Biochemist: How does a binder grip a helical surface where small nonpolar side chains lie among arginines and glutamates? It has to cover the greasy parts without stranding a charge away from water. Our target is a DUF4439 domain-containing protein from Nocardioides, possibly just one domain of it.

The target sequence is: MSGADLASDRLADALQRVLATEHAAVWTFGSLGAATSQSATPELFARVGRAWEEHRDRRDRLHALLLDLGREPVGSEAAYTVPSPIGRPDDVERAAARVERAGTQAWAFLVASTTGGTRRWAAGVLTELAVSAVRFGAEPEPMPGAGDLLPR

The starting minibinder, 83 residues long, is: MIYGPLIKFVLNLALEVKNGIKEPEEAADILKDLLEQVEIKKKKYGDEPLNYVIMYIEIAIEILEKRDKEKLKKIIKKLKKLV

Predicted structure:
């Protein structure tokens, strides 16, 4: 097997890993959206909805990239276990942060496994996941008056 | 650290170089692409804590470009404490 074939196989493997992660994220954020009240918590509802759209768009792009490589994109599982509990807004935020952070491992592998425009895109997603996890997680922990959000 | 996944990425890349799995120049090129994206997100969100991530990425790039094995060991030790 040539070096070019090994590099292509490694890239395809990395793309499949992030695609599998994105399938789970789309399912999970859909469930979180269904658990979030637009009227009671409109900002959380909007954030969850935007995260869902981003994961869907990443899923669709990964699918297209794999087809461009001549590979069969991995499909979603029949069902996923959503982090629980999710009955309260704080629970939704914690679950969202957990999902965003969990995705960073596969996206980090893709960054390290690709070059050019795909690498720049993947590095942007990795960074966005890290920022999104903080933004979902930063709001539920502090009670009013608690100020230290940057633990060492 | 609040941006642990980004610091962990830098750490893992540094470890791959230390262990001979990845060339220093390749790792530096990867970190330059990451740096660009982190700077874009910092500007987009006005996120000052990302400055600390940027600092570690910039230090790591310099260490890798200079092939400074002693500083590579030191930054790995420091990054491990942050994750």
């Amino acid at each position: 097997m040539s070096g070019a074939d090994l590099a292509s196989d490694r890239l395809a493997d990395a793309l499949q890993r992030v695609l599998a992660t994105e399938h789970a994220a789309v399912w999970t954020f859909g469930s979180l959206g269904a658990a979030t009240s637009q009227s009671a918590t409109p900002e959380l509802f909007a954030r969850v909805g935007r995260a869902w759209e981003e994961h869907r768009d990443r899923r669709d792009r990964l699918h297209a990239l794999l087809l461009d490589l001549g590979r069969e994109p991995v499909g979603s599982e029949a069902a996923y276990t959503v982090p629980s509990p999710i009955g309260r807004p704080d629970d939704v935020e914690r679950a969202a942060a957990r999902v965003e952070r969990a995705g960073t491992q596969a996206w980090a592998f893709l960054v390290a496994s690709t070059t050019g425009g795909t690498r720049r895109w993947a590095a942007g997603v990795l960074t966005e996941l890290a920022v999104s996890a903080v933004r979902f997680g930063a709001e539920p922990e502090p009670m009013p008056g608690a100020g230290d959000l940057l633990p060492r | 650290m609040i941006y642990g996944p980004l610091i962990k990425f830098v750490l893992n890349l540094a470890l791959e170089v230390k262990n001979g799995i990845k060339e220093p120049e390749e790792a530096a090129d990867i970190l330059k692409d990451l740096l660009e994206q982190v700077e874009i997100k910092k500007k987009k969100y006005g996120d000052e804590p990302l400055n600390y991530v940027i600092m570690y990425i910039e230090i790591a790039i310099e260490i890798l470009e200079k092939r400074d094995k002693e500083k590579l060991k030191k930054i790995i030790k420091k990054l491990k404490k942050l994750v």

Structural biologist: The structures, and whether each change helps or hurts binding, are computed predictions that no measurement has confirmed. Each mutant carries one replacement in the binder and is compared with the baseline, the best design so far.

Biochemist: What does F9→D do, in the first helix?

Structural biologist: The predicted effect is strongly negative. F9 rests against the target's A108, V111 and L126, whereas aspartate finds no lasting partner and the binder sits differently. A carboxylate probably costs too much to strip of water beside that nonpolar patch.

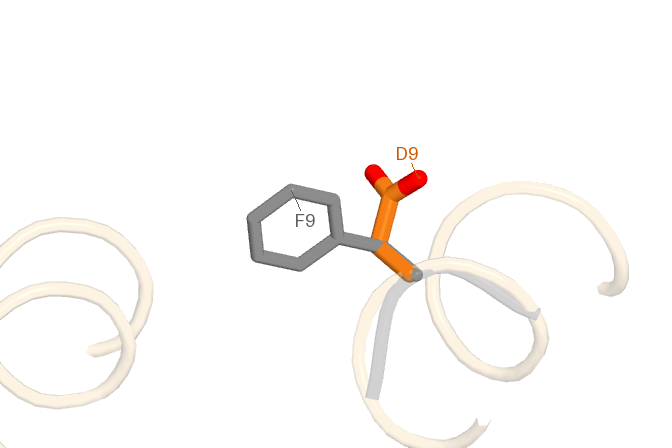
F9→D, with the old binder laid onto the new pose, the old side chain gray and the new one orange; target residues, blue in close-ups, are too distant to appear here. Only one of the repeated predictions is pictured each time, with dashes for its possible hydrogen bonds; the text goes by what most predictions agree on, which may be fewer bonds.

Biochemist: And I30→W, in the second helix?

Structural biologist: That mutant is predicted to bind far more weakly. I30 lies against the target's R119, but with tryptophan the binder cannot be placed reliably. The indole may be too bulky, though no trustworthy contacts show this.

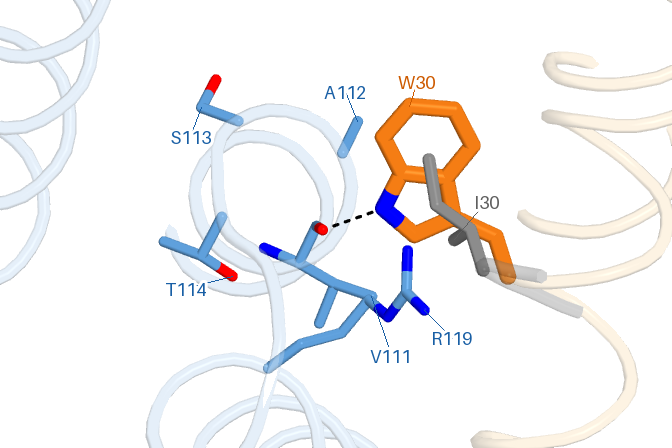
I30→W, with target residues V111, A112, S113, T114 and R119.

Biochemist: What about L6→N, in the first helix?

Structural biologist: It is expected to hurt. Leucine touches the target's L126, T127 and A130; asparagine only hydrogen-bonds to T127. The binder shifts, bringing its L34 onto target A123 and its K41 onto target G124, but these gains apparently cannot repay the lost nonpolar packing.

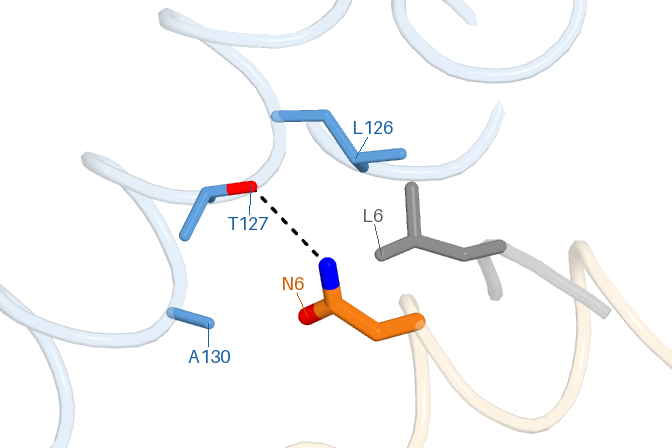
L6→N, with target residues L126, T127 and A130.

Biochemist: How does F9→W fare?

Structural biologist: It is far inferior by the score. The phenylalanine contacts give way to an arrangement too uncertain to interpret. My inference is that the patch around target A108 and V111 cannot accommodate a larger ring system.

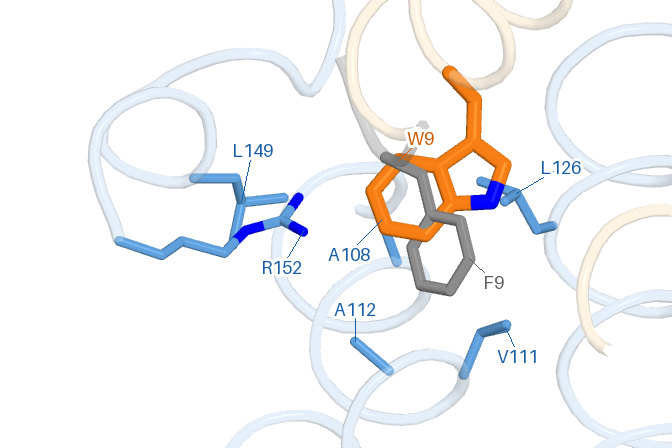
F9→W, with target residues including A108, V111, A112 and L126.

Biochemist: What happens with Y3→N, in the opening loop?

Structural biologist: Predicted binding is about the same, so the baseline stays. Tyrosine covers target A130, V131 and V134, while asparagine reaches only A130. As the binder shifts, its Y45 loses target E128, but its P5, K41 and L50 pick up target A130, G124 and V131, respectively. The gains and losses may cancel.

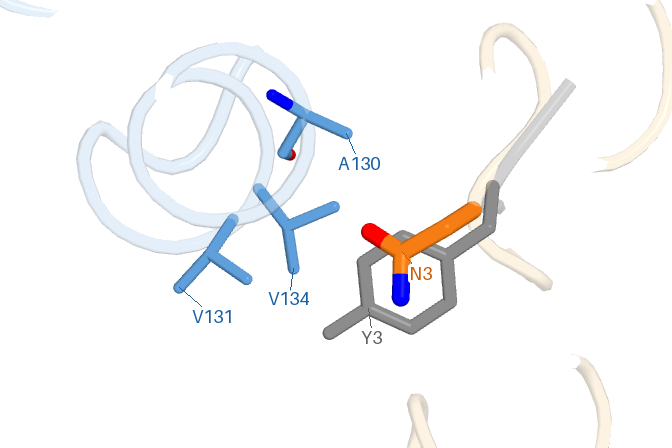
Y3→N, with target residues A130, V131 and V134.

Biochemist: And I30→V?

Structural biologist: The predicted effect is neutral, and isoleucine stays. Valine still leans on target R119, so a branched aliphatic side chain one carbon smaller seems sufficient.

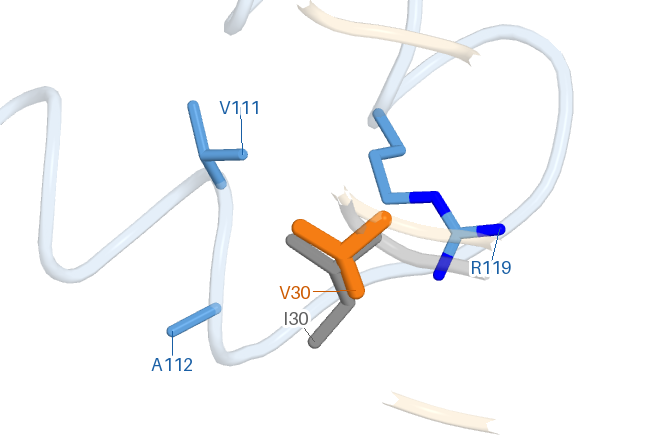
I30→V, with target residues V111, A112 and R119.

Biochemist: What of I40→K, further along the second helix?

Structural biologist: The mutant is predicted to bind more weakly. Neither side chain makes a lasting contact with the target, so the contacts leave this unexplained.

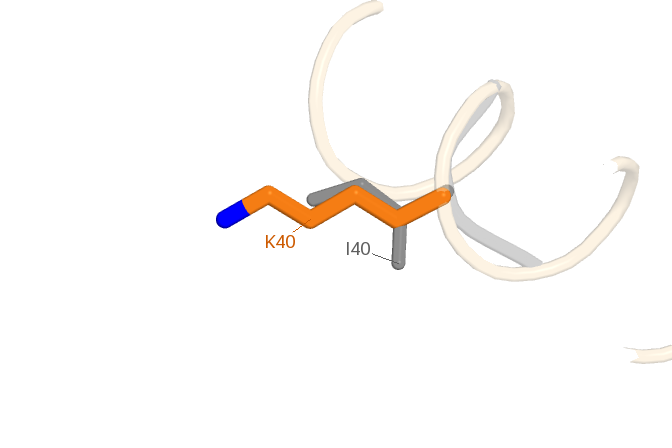
I40→K, with no target residue near enough to draw.

Biochemist: How about D33→E, in the same helix?

Structural biologist: The predicted effect is negative. Aspartate touches target R119 and R120 and forms a salt bridge with R119. Glutamate still touches R119 but pairs with R120. The binder moves, its I2 gaining target P140 and its L6 losing target T127. The charge is unchanged, which suggests that side-chain reach matters here.

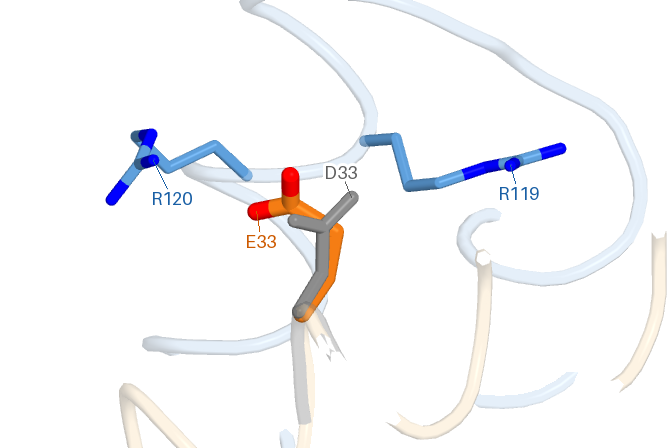
D33→E, with the old binder laid onto the new pose and target residues R119 and R120.

Biochemist: What does L6→H do?

Structural biologist: It is inferior by the score. Histidine keeps target L126 and T127 and hydrogen-bonds to the latter, but gives up A130. In the shifted complex, binder M1 meets target E141 and M143, binder F9 trades target L126 for A112, and binder Y3 leaves target V131 and V134. Again, a polar bond seems a poor substitute for leucine's fit.

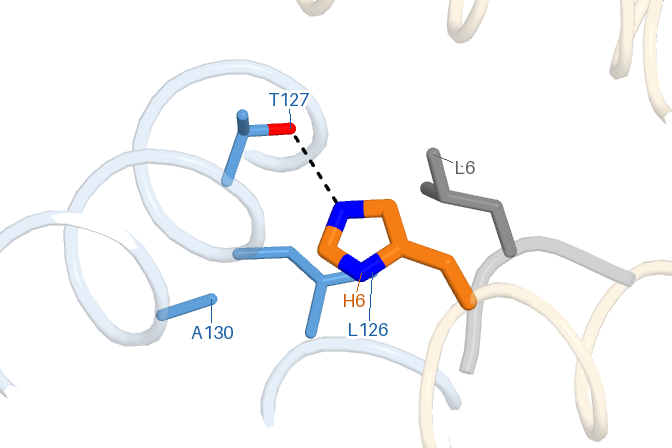
L6→H, with target residues L126, T127 and A130.

Biochemist: And I2→P, in the opening loop?

Structural biologist: Little change is expected, and it is not carried forward. Isoleucine only grazes target R101 and V134, while proline settles on target P140, an apparently even trade.

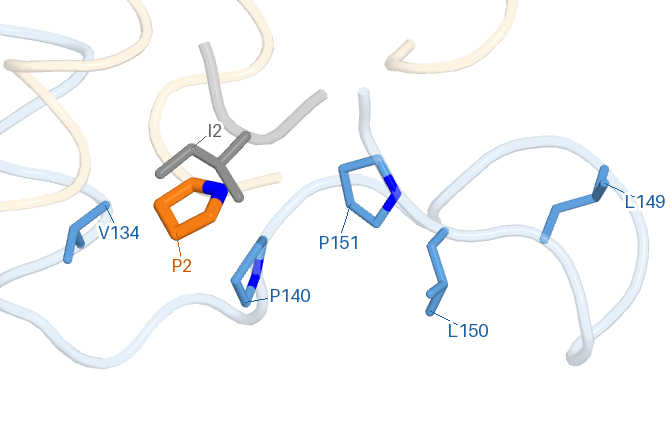
I2→P, with target residues V134, P140, L149, L150 and P151.

Biochemist: What about L6→F?

Structural biologist: It is predicted to bind more weakly. The ring retains target T127 and A130 but loses L126. The binder slides so that its Y3 abandons target A130, V131 and V134 for E141, and its I2 takes over A130 and V131. Nonpolar character alone seems insufficient; leucine's shape probably counts too.

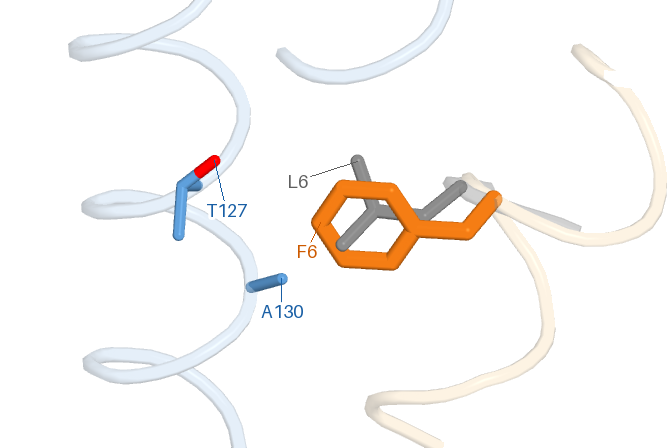
L6→F, with the old binder laid onto the new pose and target residues T127 and A130.

Biochemist: How does D29→Y fare, in the second helix?

Structural biologist: It is expected to hurt. Both residues merely brush target R119, so the contacts say little. Losing a negative charge near that arginine is one possible cause.

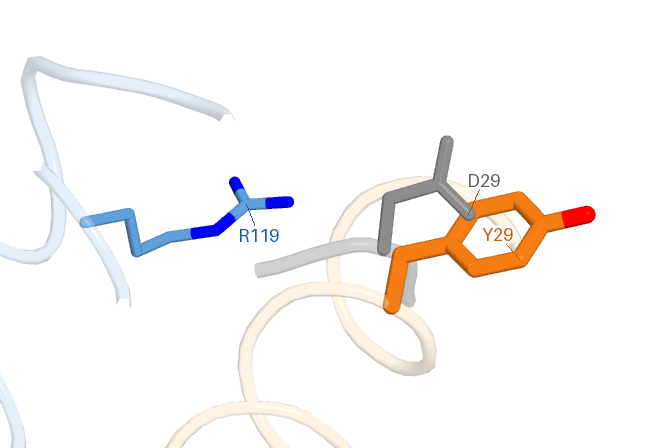
D29→Y, with target residue R119.

Biochemist: And F9→A?

Structural biologist: This mutant is predicted to bind more tightly and becomes the baseline. Alanine only skims target A108 and L126, where the ring sat firmly, and no longer reaches V111. Elsewhere, binder E16 gains a salt bridge with target R10, binder K22 hydrogen-bonds to the backbone of target A112, and binder I30 meets target V111. A small, uncharged residue may let the surrounding surfaces close together, so a side chain with good contacts of its own can still be in the way.

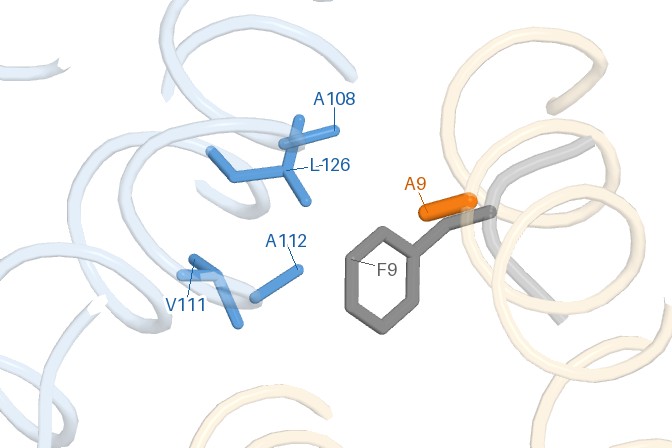
F9→A, with target residues A108, V111, A112 and L126.

Biochemist: What does P49→A do, in the third helix?

Structural biologist: It is level with the new baseline by the score, so proline stays. Neither residue engages the target consistently.

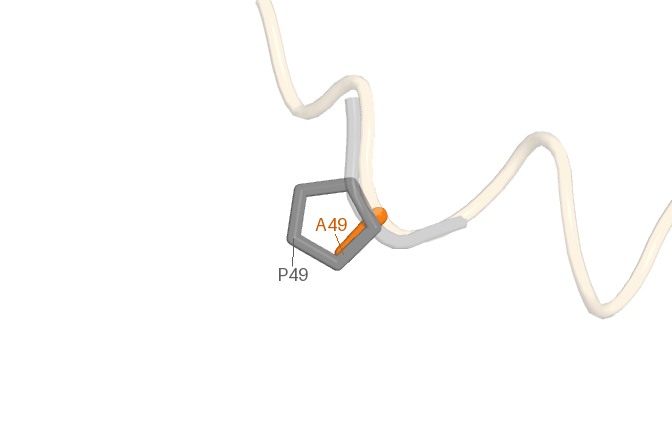
P49→A, with no target residue near enough to draw.

Biochemist: And L64→G, in that same helix?

Structural biologist: The predicted effect is positive, and it joins A9 in the baseline. Neither leucine nor glycine holds onto the target. Binder K22 now also nestles against target A112, but that hardly explains the result, especially as glycine usually destabilizes helices.

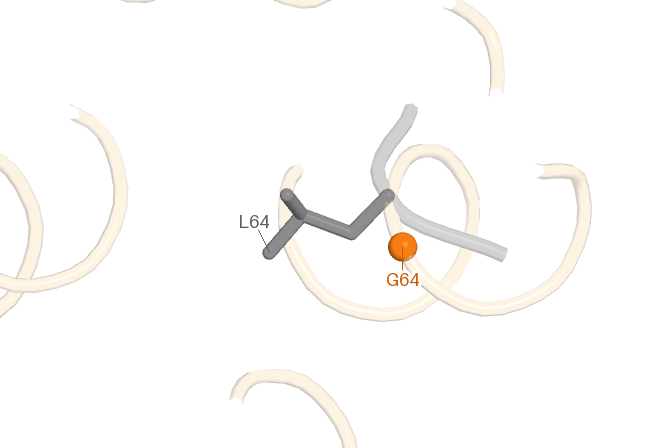
L64→G, with no target residue close enough to show.

Biochemist: What about Y52→E, also in the third helix?

Structural biologist: It is superior by the score and is carried forward with A9 and G64. Position 52 has no persistent target contact before or after, although binder I2 gains target P140. The benefit may be indirect; the contacts do not establish a cause.

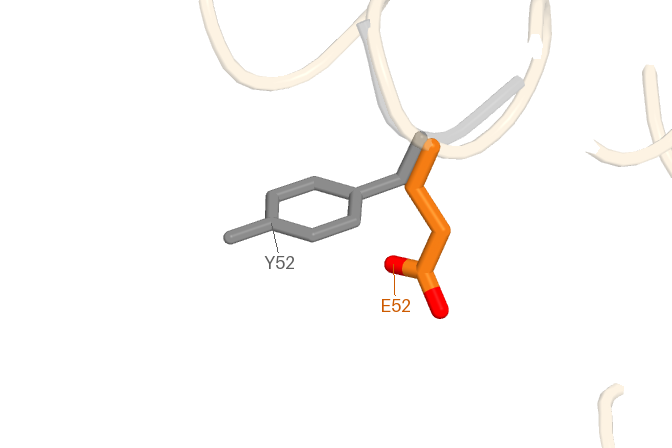
Y52→E, with no target residue near enough to draw.

Biochemist: How about K22→W, in the loop after the first helix?

Structural biologist: Predicted binding is essentially unchanged, so lysine stays. It touches target A112 and bonds to its backbone, but lies near the similarly charged target R10. Tryptophan only grazes both, and binder L13 loses its contact with A112. Relief from repulsion may offset those losses.

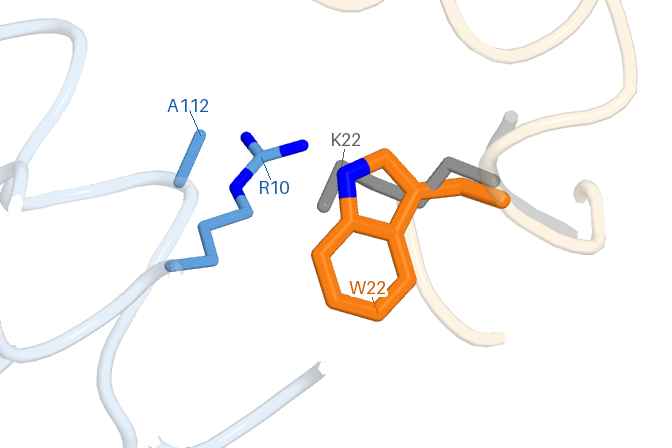
K22→W, with target residues R10 and A112.

Biochemist: Which design comes out best overall?

Structural biologist: The one combining F9→A, L64→G and Y52→E. It is predicted to bind far more tightly than the start, and its interface is modelled with confidence.

Its sequence is: MIYGPLIKAVLNLALEVKNGIKEPEEAADILKDLLEQVEIKKKKYGDEPLNEVIMYIEIAIEIGEKRDKEKLKKIIKKLKKLV

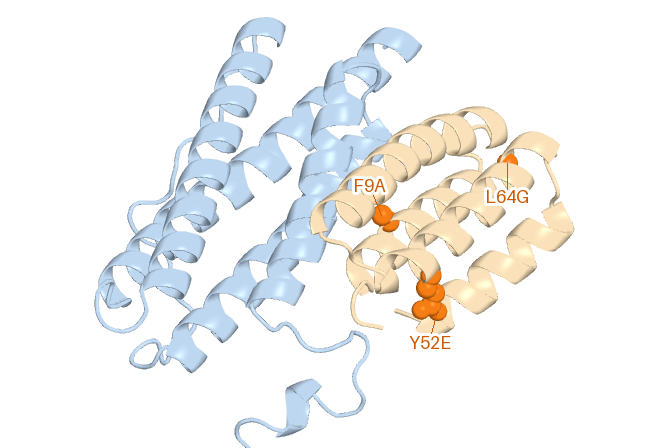
The whole final complex, with the target pale blue, the binder pale orange and the side chains that differ from the start as orange spheres.

Biochemist: So what does this target want from a binder?

Structural biologist: The predictions favor compact nonpolar side chains against its helices: leucine at binder position 6 on target L126 and A130, alanine at position 9, and isoleucine at position 30 on target V111, A112 and R119. Valine at 30 does about as well in the starting design. Binder I2, Y3, P5, L13, L34, Q37, V38 and K41 extend the packing, though positions 2 and 3 each tolerate a replacement.

Around these, the favored design pairs binder D33 with target R119 and binder E16 with target R10, and hydrogen-bonds binder Y45 to target E128 and binder K22 to the backbone of target A112. The predictions also prefer D29, I40, E52 and G64 in the binder, for reasons the contacts leave open. They argue against tryptophan at 9 or 30, aspartate at 9, a longer acid at 33, and exchanging leucine at 6 for a polar or aromatic side chain, even one that adds a hydrogen bond.